The starting design is a 70-residue minibinder set against the transcription elongation factor GreA from an unclassified Chloroflexota bacterium.

Target: MPEEVSLTRQRYEELTADLQNLKERSRELVAEMQRAAADKDFRENAPLQAAREERGHVEGRIKELEEALKVATIIEEKKKPAHKSVVGDCIVLHDLASGEELRYKIVDPREVDPARGKISIASPLGKALLGRIGGDLVEIKAPAGKLSYRIIMIER

Starting binder: MSEEDLELLLRMVERFFYAFPDIVKAIIRIEEKEARITLRDKNGNVYEQVVPIRNGRPDFRDVGELKRIR

Folding the sequences together gives this model.
Amino acid sequence: MPEEVSLTRQRYEELTADLQNLKERSRELVAEMQRAAADKDFRENAPLQAAREERGHVEGRIKELEEALKVATIIEEKKKPAHKSVVGDCIVLHDLASGEELRYKIVDPREVDPARGKISIASPLGKALLGRIGGDLVEIKAPAGKLSYRIIMIER
Amino acid sequence: MSEEDLELLLRMVERFFYAFPDIVKAIIRIEEKEARITLRDKNGNVYEQVVPIRNGRPDFRDVGELKRIR
Repeated sequence: MPEEVSLTRQRYEELTADLQNLKERSRELVAEMQRAAADKDFRENAPLQAAREERGHVEGRIKELEEALKVATIIEEKKKPAHKSVVGDCIVLHDLASGEELRYKIVDPREVDPARGKISIASPLGKALLGRIGGDLVEIKAPAGKLSYRIIMIER
Repeated sequence: MSEEDLELLLRMVERFFYAFPDIVKAIIRIEEKEARITLRDKNGNVYEQVVPIRNGRPDFRDVGELKRIR
């Protein structure tokens, strides 16, 4: 089975940007292939063959990046990856809409303390944060739309 | 304040209900320099959080701590 790929946040963002650039290049090459192929013999069409070869390399690179990003685990520089979250862990989140950083500690229902960021394992948000790893996307369905967070790290 | 900024503040308030089911009331007061969120739980505890407003926009990178005030 393929091993999980560990990436820093900066490297993950670089690869995501590279992937988008490659997809744009692939679309450009398809257009070049269409123009090169118009009303010409396939076998006597060097521009078409050149575009097809480049697109093959670009598509190959796209597949490599897509697989790497699919299995990627984002790690913070200078920290080891955290295990799955359990009761007692402190979870650091980013709100994907506002950019707000949030810190919650998952606790037993009797230890809930809003002023200290202690949320119950029984609360909707506590349930959504339990059993997760760093980098996970957490979504909560709300009447006005989804509340979307990314787990940045898990601290014990 | 734009409609988008108001929505972000309302989603922040909404999160409190999913994080703390014992919260039964939330009030947001938006003024020129800050948005103030007041929360009340079923036991009568009251909490407050302040979001600064800078250049007419809430600054979610500088949100104050959620403090118990009674």

The binder's first helix lies along the target's strands and reaches its P124 and L125, while binder loops meet the target loop around P114. All structures and binding outcomes here are computed, not measured. Each mutant alters the binder and is compared with the reference, the best design so far.

## Mutant 1

What do L8M and Y18K do? L8 touches target A97 and S98. Y18 rests against target P124, I140, A142 and L147, with a backbone hydrogen bond to L125.

Prediction: The mutant is predicted to bind more weakly. M8 keeps leucine's contacts. K18 gains a hydrogen bond to the target's K141 backbone but loses L147, and may cover this nonpolar patch less well than a ring.

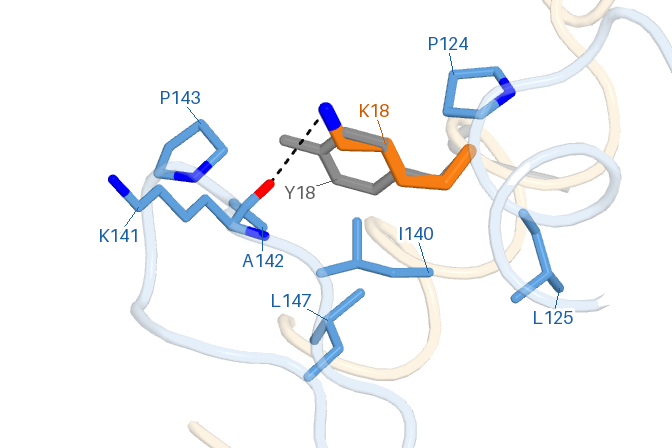
Y18K near target P124, I140 and K141, with the old side chain gray, the new one orange and target residues blue. Only one of the repeated predictions is pictured each time, with dashes for its possible hydrogen bonds; only those that persist from model to model count as bonds in the text.

## Mutant 2

How does L8M fare with F20I? L8 meets target A97 and S98, while F20 nestles among target Y104, V112, P114 and I119.

Prediction: Predicted binding is greatly reduced, and no reliable pose emerges. Since M8 kept its contacts earlier, suspicion falls on the smaller, branched I20.

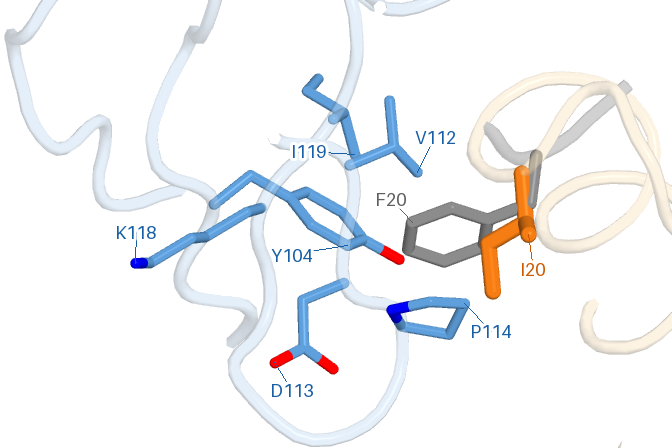
F20I overlaid on the reference pose, near target Y104, V112, P114 and I119.

## Mutant 3

What follows from E14T and K67R? E14 touches target A142, and K67 grazes target A115.

Prediction: The pair is expected to help, and this mutant becomes the reference. The pose shifts, T14 meets target L147 as Y18 leaves it, and R67 has no lasting contact. Threonine may suit these nonpolar surroundings better than glutamate, though neither mutation is tested alone.

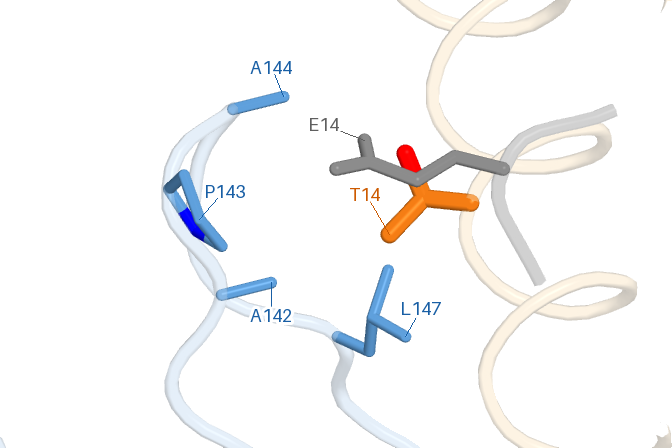
E14T beside target A142 and L147.

## Mutant 4

What about R15H with Y18W? R15 forms a salt bridge with target E100, hydrogen-bonds to Y104 and lies against L102, Y104 and Y149. Y18 covers target P124, I140 and A142.

Prediction: This mutant is predicted to bind much more weakly. In a shifted pose, H15 hydrogen-bonds to both target tyrosines but loses E100 and L102, and W18 loses A142. Histidine probably lacks the reach and charge to replace arginine.

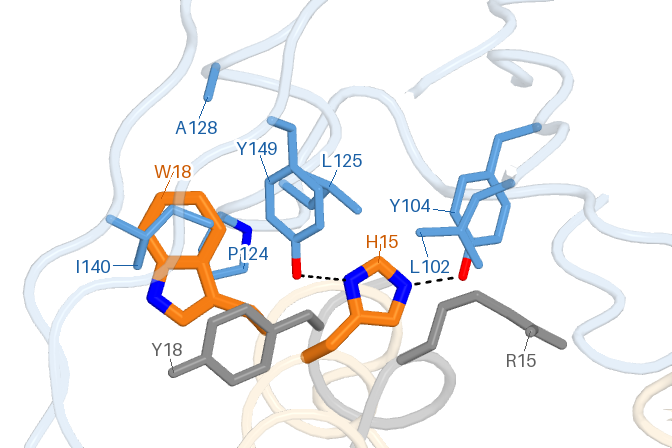
R15H and Y18W among target Y104, P124, I140 and Y149.

## Mutant 5

How do R15Y and L66A compare with the reference? R15 pairs with target E100, and L66 leans on target P114.

Prediction: They are expected to hurt badly. The binder finds no dependable placement. Tyrosine cannot make the salt bridge and alanine offers less nonpolar surface, so either could be responsible.

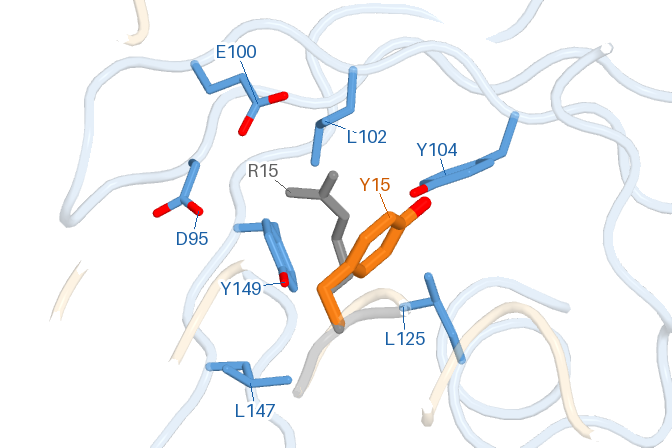
R15Y overlaid on the reference pose, near target E100, Y104 and Y149.

## Mutant 6

What happens with A19P and R68V? A19 touches target L125, and its backbone hydrogen-bonds to target S123. R68 brushes target A115.

Prediction: Predicted binding falls sharply, leaving the pose uncertain. Proline may distort the end of the binder's helix, though V68 could contribute.

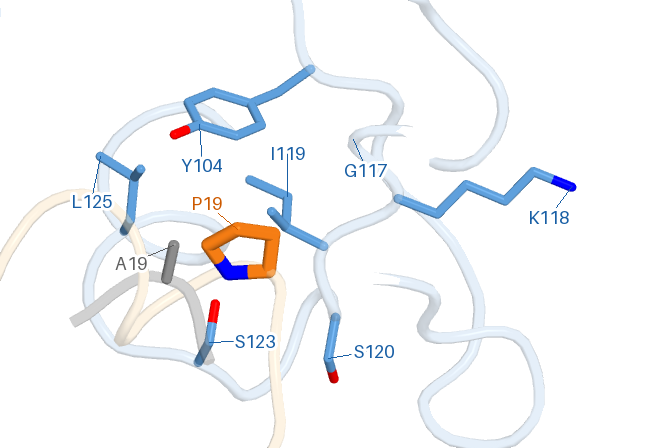
A19P overlaid on the reference pose, near target S123 and L125.

## Mutant 7

What is the effect of R11D and P21R? R11 hydrogen-bonds to the target's K146 backbone and lies along L147. P21 meets target S123.

Prediction: The pair is predicted to weaken binding greatly, with no trustworthy pose. Aspartate is short and reverses the charge, while losing proline may loosen the binder's loop.

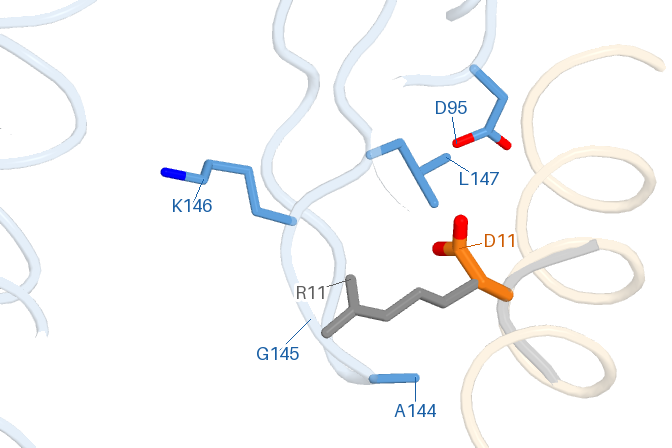
R11D overlaid on the reference pose, near target K146 and L147.

## Mutant 8

Where do R15I and Y18L lead? R15 engages target E100, L102, Y104 and Y149, and Y18 spans target P124, I140 and A142.

Prediction: Much weaker binding is predicted. The pose shifts, and I15 touches target L125 and Y149 without a salt bridge. L18 keeps P124 and the backbone bond to L125 but loses I140 and A142, suggesting leucine is too small here.

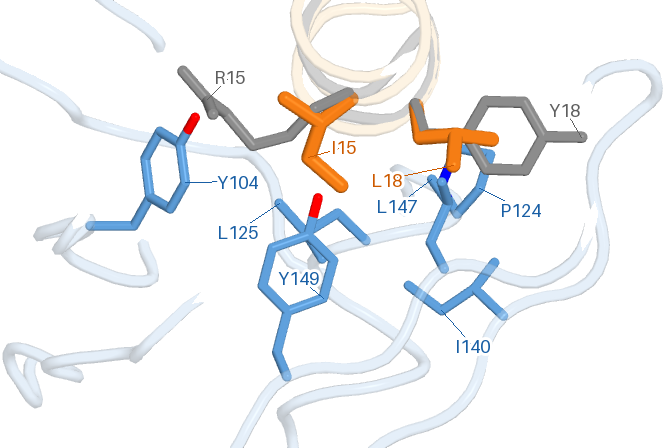
R15I and Y18L near target P124, L125 and Y149, with the old binder overlaid on the new pose.

## Mutant 9

What do L8I and F20L change? L8 lies against target A97 and S98, and F20 sits among target Y104, V112, P114 and I119.

Prediction: Predicted binding is greatly reduced, and the placement is unresolved. Both aliphatic replacements of F20 fare alike, hinting that its ring matters, although each comes with a mutation at binder position 8.

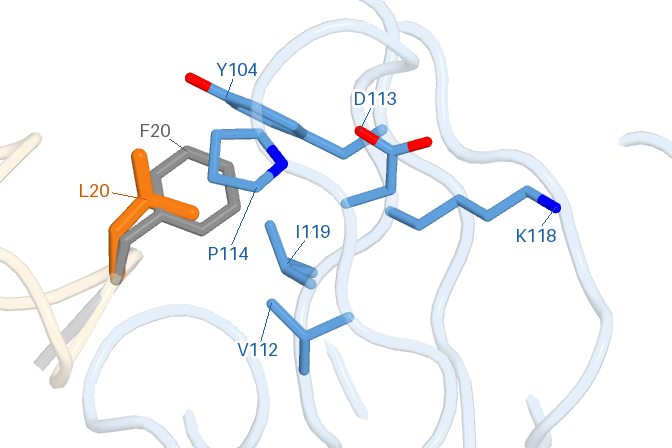
F20L overlaid on the reference pose, near target Y104, V112, P114 and I119.

## Mutant 10

How about L66E and R68Y? L66 touches target P114, while R68 skims target A115.

Prediction: These mutations are expected to hurt considerably. No reliable pose is found. A charged glutamate is plausibly a poor neighbor for the nonpolar proline ring, but Y68 may share the blame.

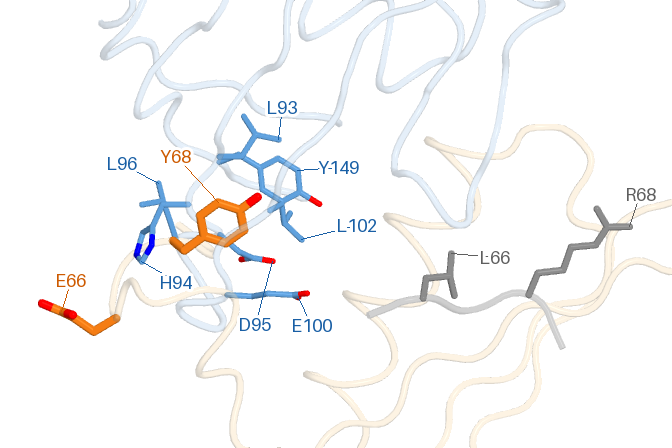
L66E and R68Y overlaid on the reference pose, with target D95, E100, L102 and Y149 drawn.

## Mutant 11

What comes of R11K and R15L? R11 hydrogen-bonds to the target's K146 backbone, and R15 bridges to target E100.

Prediction: The mutant is predicted to bind far more weakly, without a convincing pose. K11 preserves the charge, so the missing salt bridge at L15 is the likelier cause.

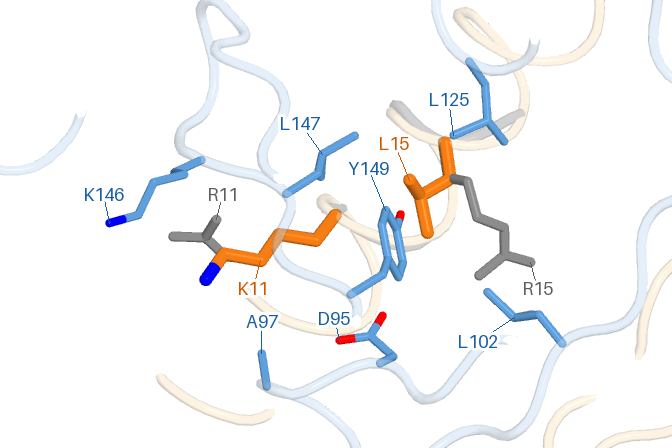
R11K and R15L overlaid on the reference pose, near target L102, K146 and L147.

## Mutant 12

What do E4R and I23F do? Neither E4 nor I23 has a persistent contact with the target.

Prediction: The pair is predicted to strengthen binding, and the reference now carries both alongside E14T and K67R. F23 reaches target P114, and R4 grazes target A97. T14 loses target L147, and A19 loses its bond to target S123. Aromatic rings fit well against proline, so F23 may explain the gain, though it is not tested alone.

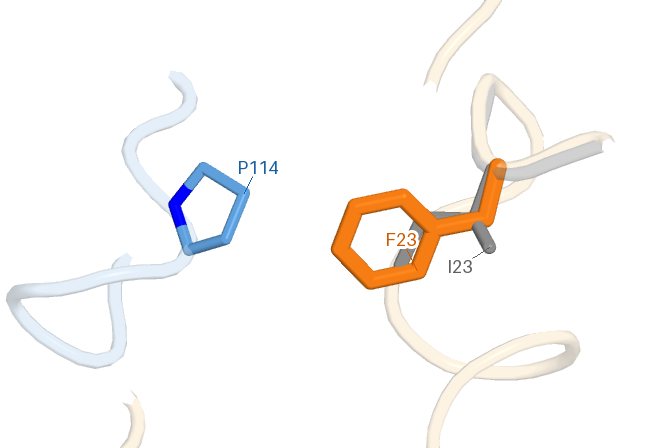
I23F beside target P114.

## Mutant 13

What happens with F16R and F17R? Neither phenylalanine is in regular contact with the target.

Prediction: Predicted binding drops steeply. The binder adopts a different pose, with R17 against target V71 and R16 making no lasting contact. The phenylalanines may support the binder's own fold.

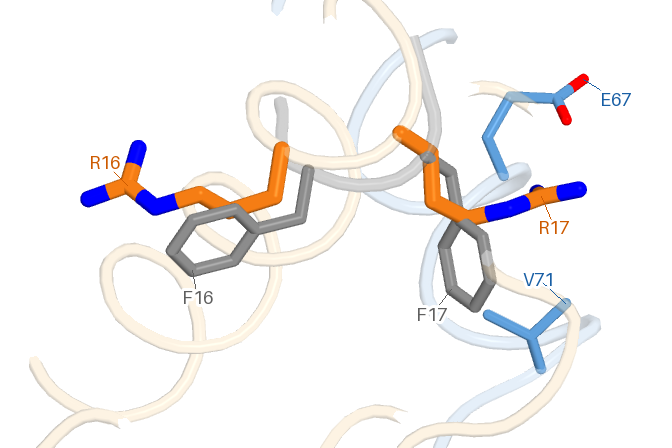
F16R and F17R with target E67 and V71, and the old binder overlaid on the new pose.

## Mutant 14

How do R15G and E34H fare? R15 holds target E100 and Y104 through polar bonds, while E34 has no stable target contact.

Prediction: Weaker binding is predicted. G15 only skims target L147 and Y149, and H34 stays unengaged. The penalty is milder than for the earlier R15 mutants, perhaps because T14 and A19 gain target contacts, though the reference and accompanying mutation also differ.

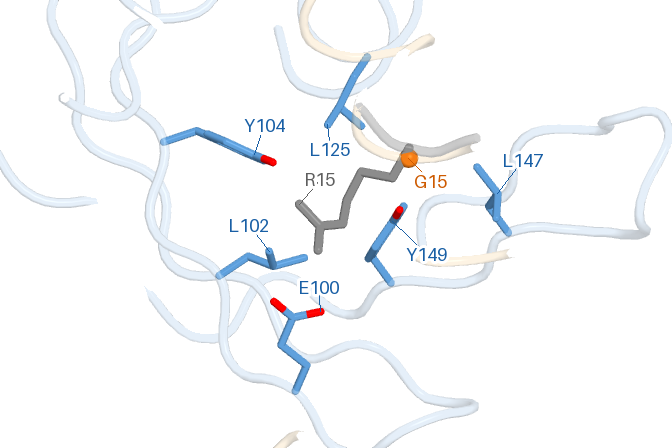
R15G near target E100, Y104, L147 and Y149.

## Mutant 15

What about E3R with F16R? Neither E3 nor F16 touches the target consistently.

Prediction: The pair is expected to hurt greatly. R3 remains unengaged, yet R16 forms a salt bridge with target E100, and R15 gains one with target D95. These contacts do not explain the loss, but both F16R mutants fit a structural role for phenylalanine.

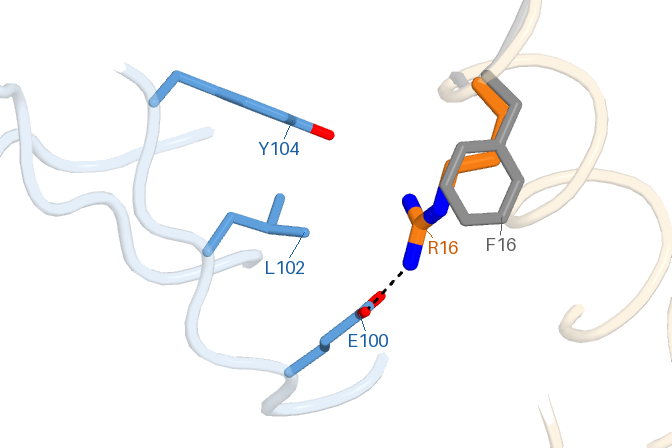
F16R near target E100, L102 and Y104, with the old binder overlaid on the new pose.

## Mutant 16

What follows from M12F and I69V? M12 brushes target E100, and I69 has no regular target contact.

Prediction: Predicted binding is much reduced. F12 presses against target E100, L8 loses target S98, and V69 stays unengaged. The ring may crowd the charged glutamate, but the contacts leave so large a drop unexplained.

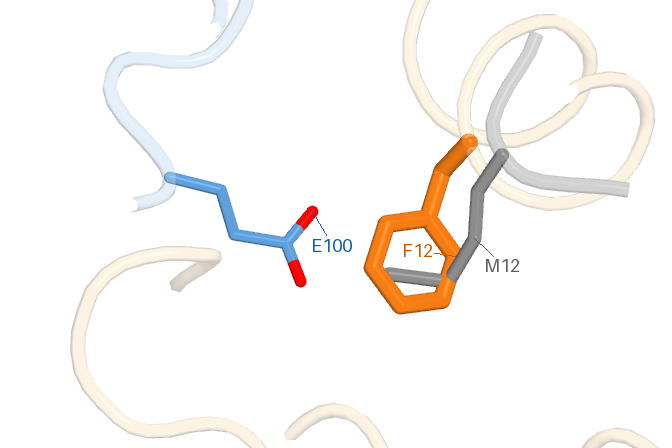
M12F beside target E100.

## Mutant 17

How does R15I do with R61N? R15 pairs with target E100, and R61 lightly touches target G99.

Prediction: This mutant is predicted to bind more weakly. N61 still grazes target G99, while I15 meets target L125, L147 and Y149. Nonpolar contact apparently does not repay the lost polar bonds. The larger drop in mutant 8 may reflect Y18L or the different reference.

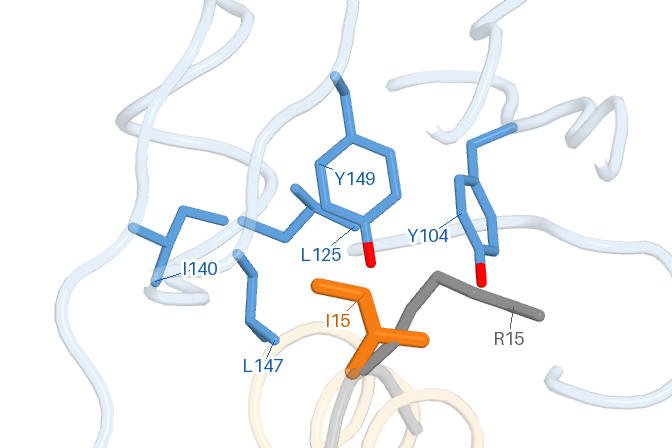
R15I near target L125, L147 and Y149, with the old binder overlaid on the new pose.

## Mutant 18

What do A19K and R61F bring? A19 sits against target L125, and R61 skims target G99.

Prediction: They are predicted to weaken binding severely, and the pose is undetermined. Lysine may be too long and polar for alanine's spot, though F61 cannot be ruled out.

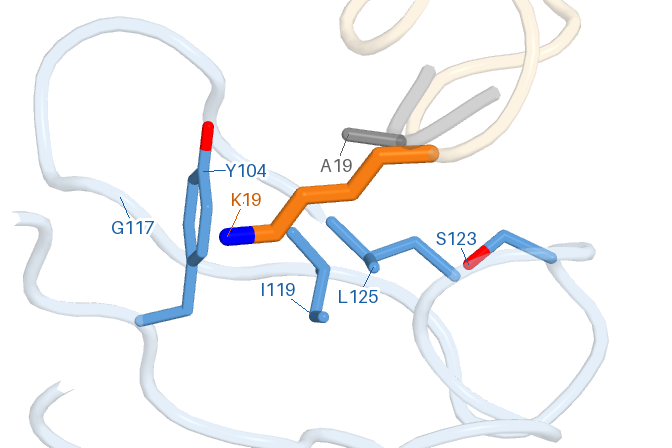
A19K overlaid on the reference pose, near target Y104, S123 and L125.

## Mutant 19

What is the effect of Y18W and L66K? Y18 covers target P124, I140 and A142, and L66 rests on target P114.

Prediction: Far weaker binding is predicted. W18 retains tyrosine's contacts, while K66 still touches target P114 and adds a hydrogen bond to its backbone. The contacts offer no clear reason for the decline.

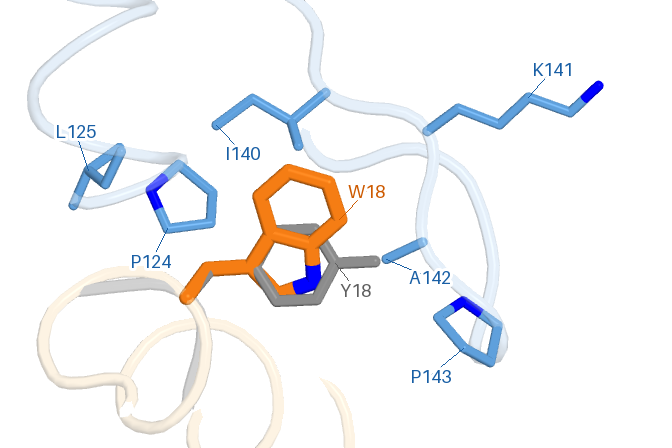
Y18W near target P124, I140 and A142.

## What the target wants

The best design is mutant 12, carrying E4R, E14T, I23F and K67R. It has a confidently modelled interface and is predicted to bind much more tightly than the starting design.

Final binder: MSERDLELLLRMVTRFFYAFPDFVKAIIRIEEKEARITLRDKNGNVYEQVVPIRNGRPDFRDVGELRRIR

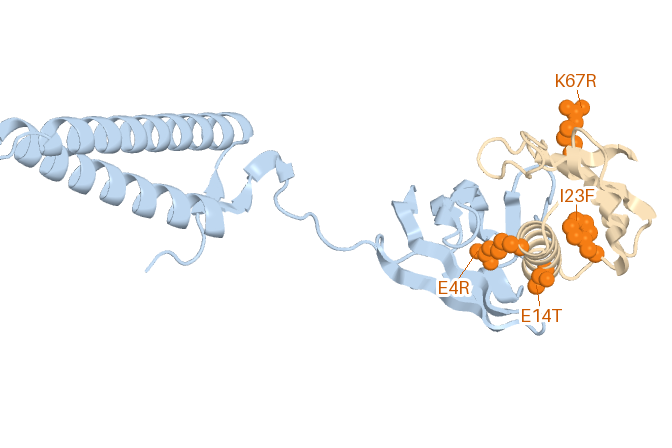
The final complex, with the target pale blue, the binder pale orange and side chains that differ from the start as orange spheres.

Because mutations come in pairs, preferences at single positions are inferences. The predictions favor arginine at binder position 15, long enough to lie across target L102, Y104 and Y149 and charged to pair with E100. They favor tyrosine at 18 over target P124, I140 and A142, a small alanine at 19 against target L125, and phenylalanine at 20 among target Y104, V112, P114 and I119.

Around target P114, they favor the nonpolar surfaces of binder F23, Y47 and L66. Binder L8, R11 and P21 complete the edges, and threonine at 14 is a reasonable choice.

The predictions argue against replacing binder R15 or Y18, shrinking F20, placing proline or lysine at 19, adding a ring at 12 or putting a charge at 66. They also favor keeping binder F16 and F17, which may hold the fold together without touching the target.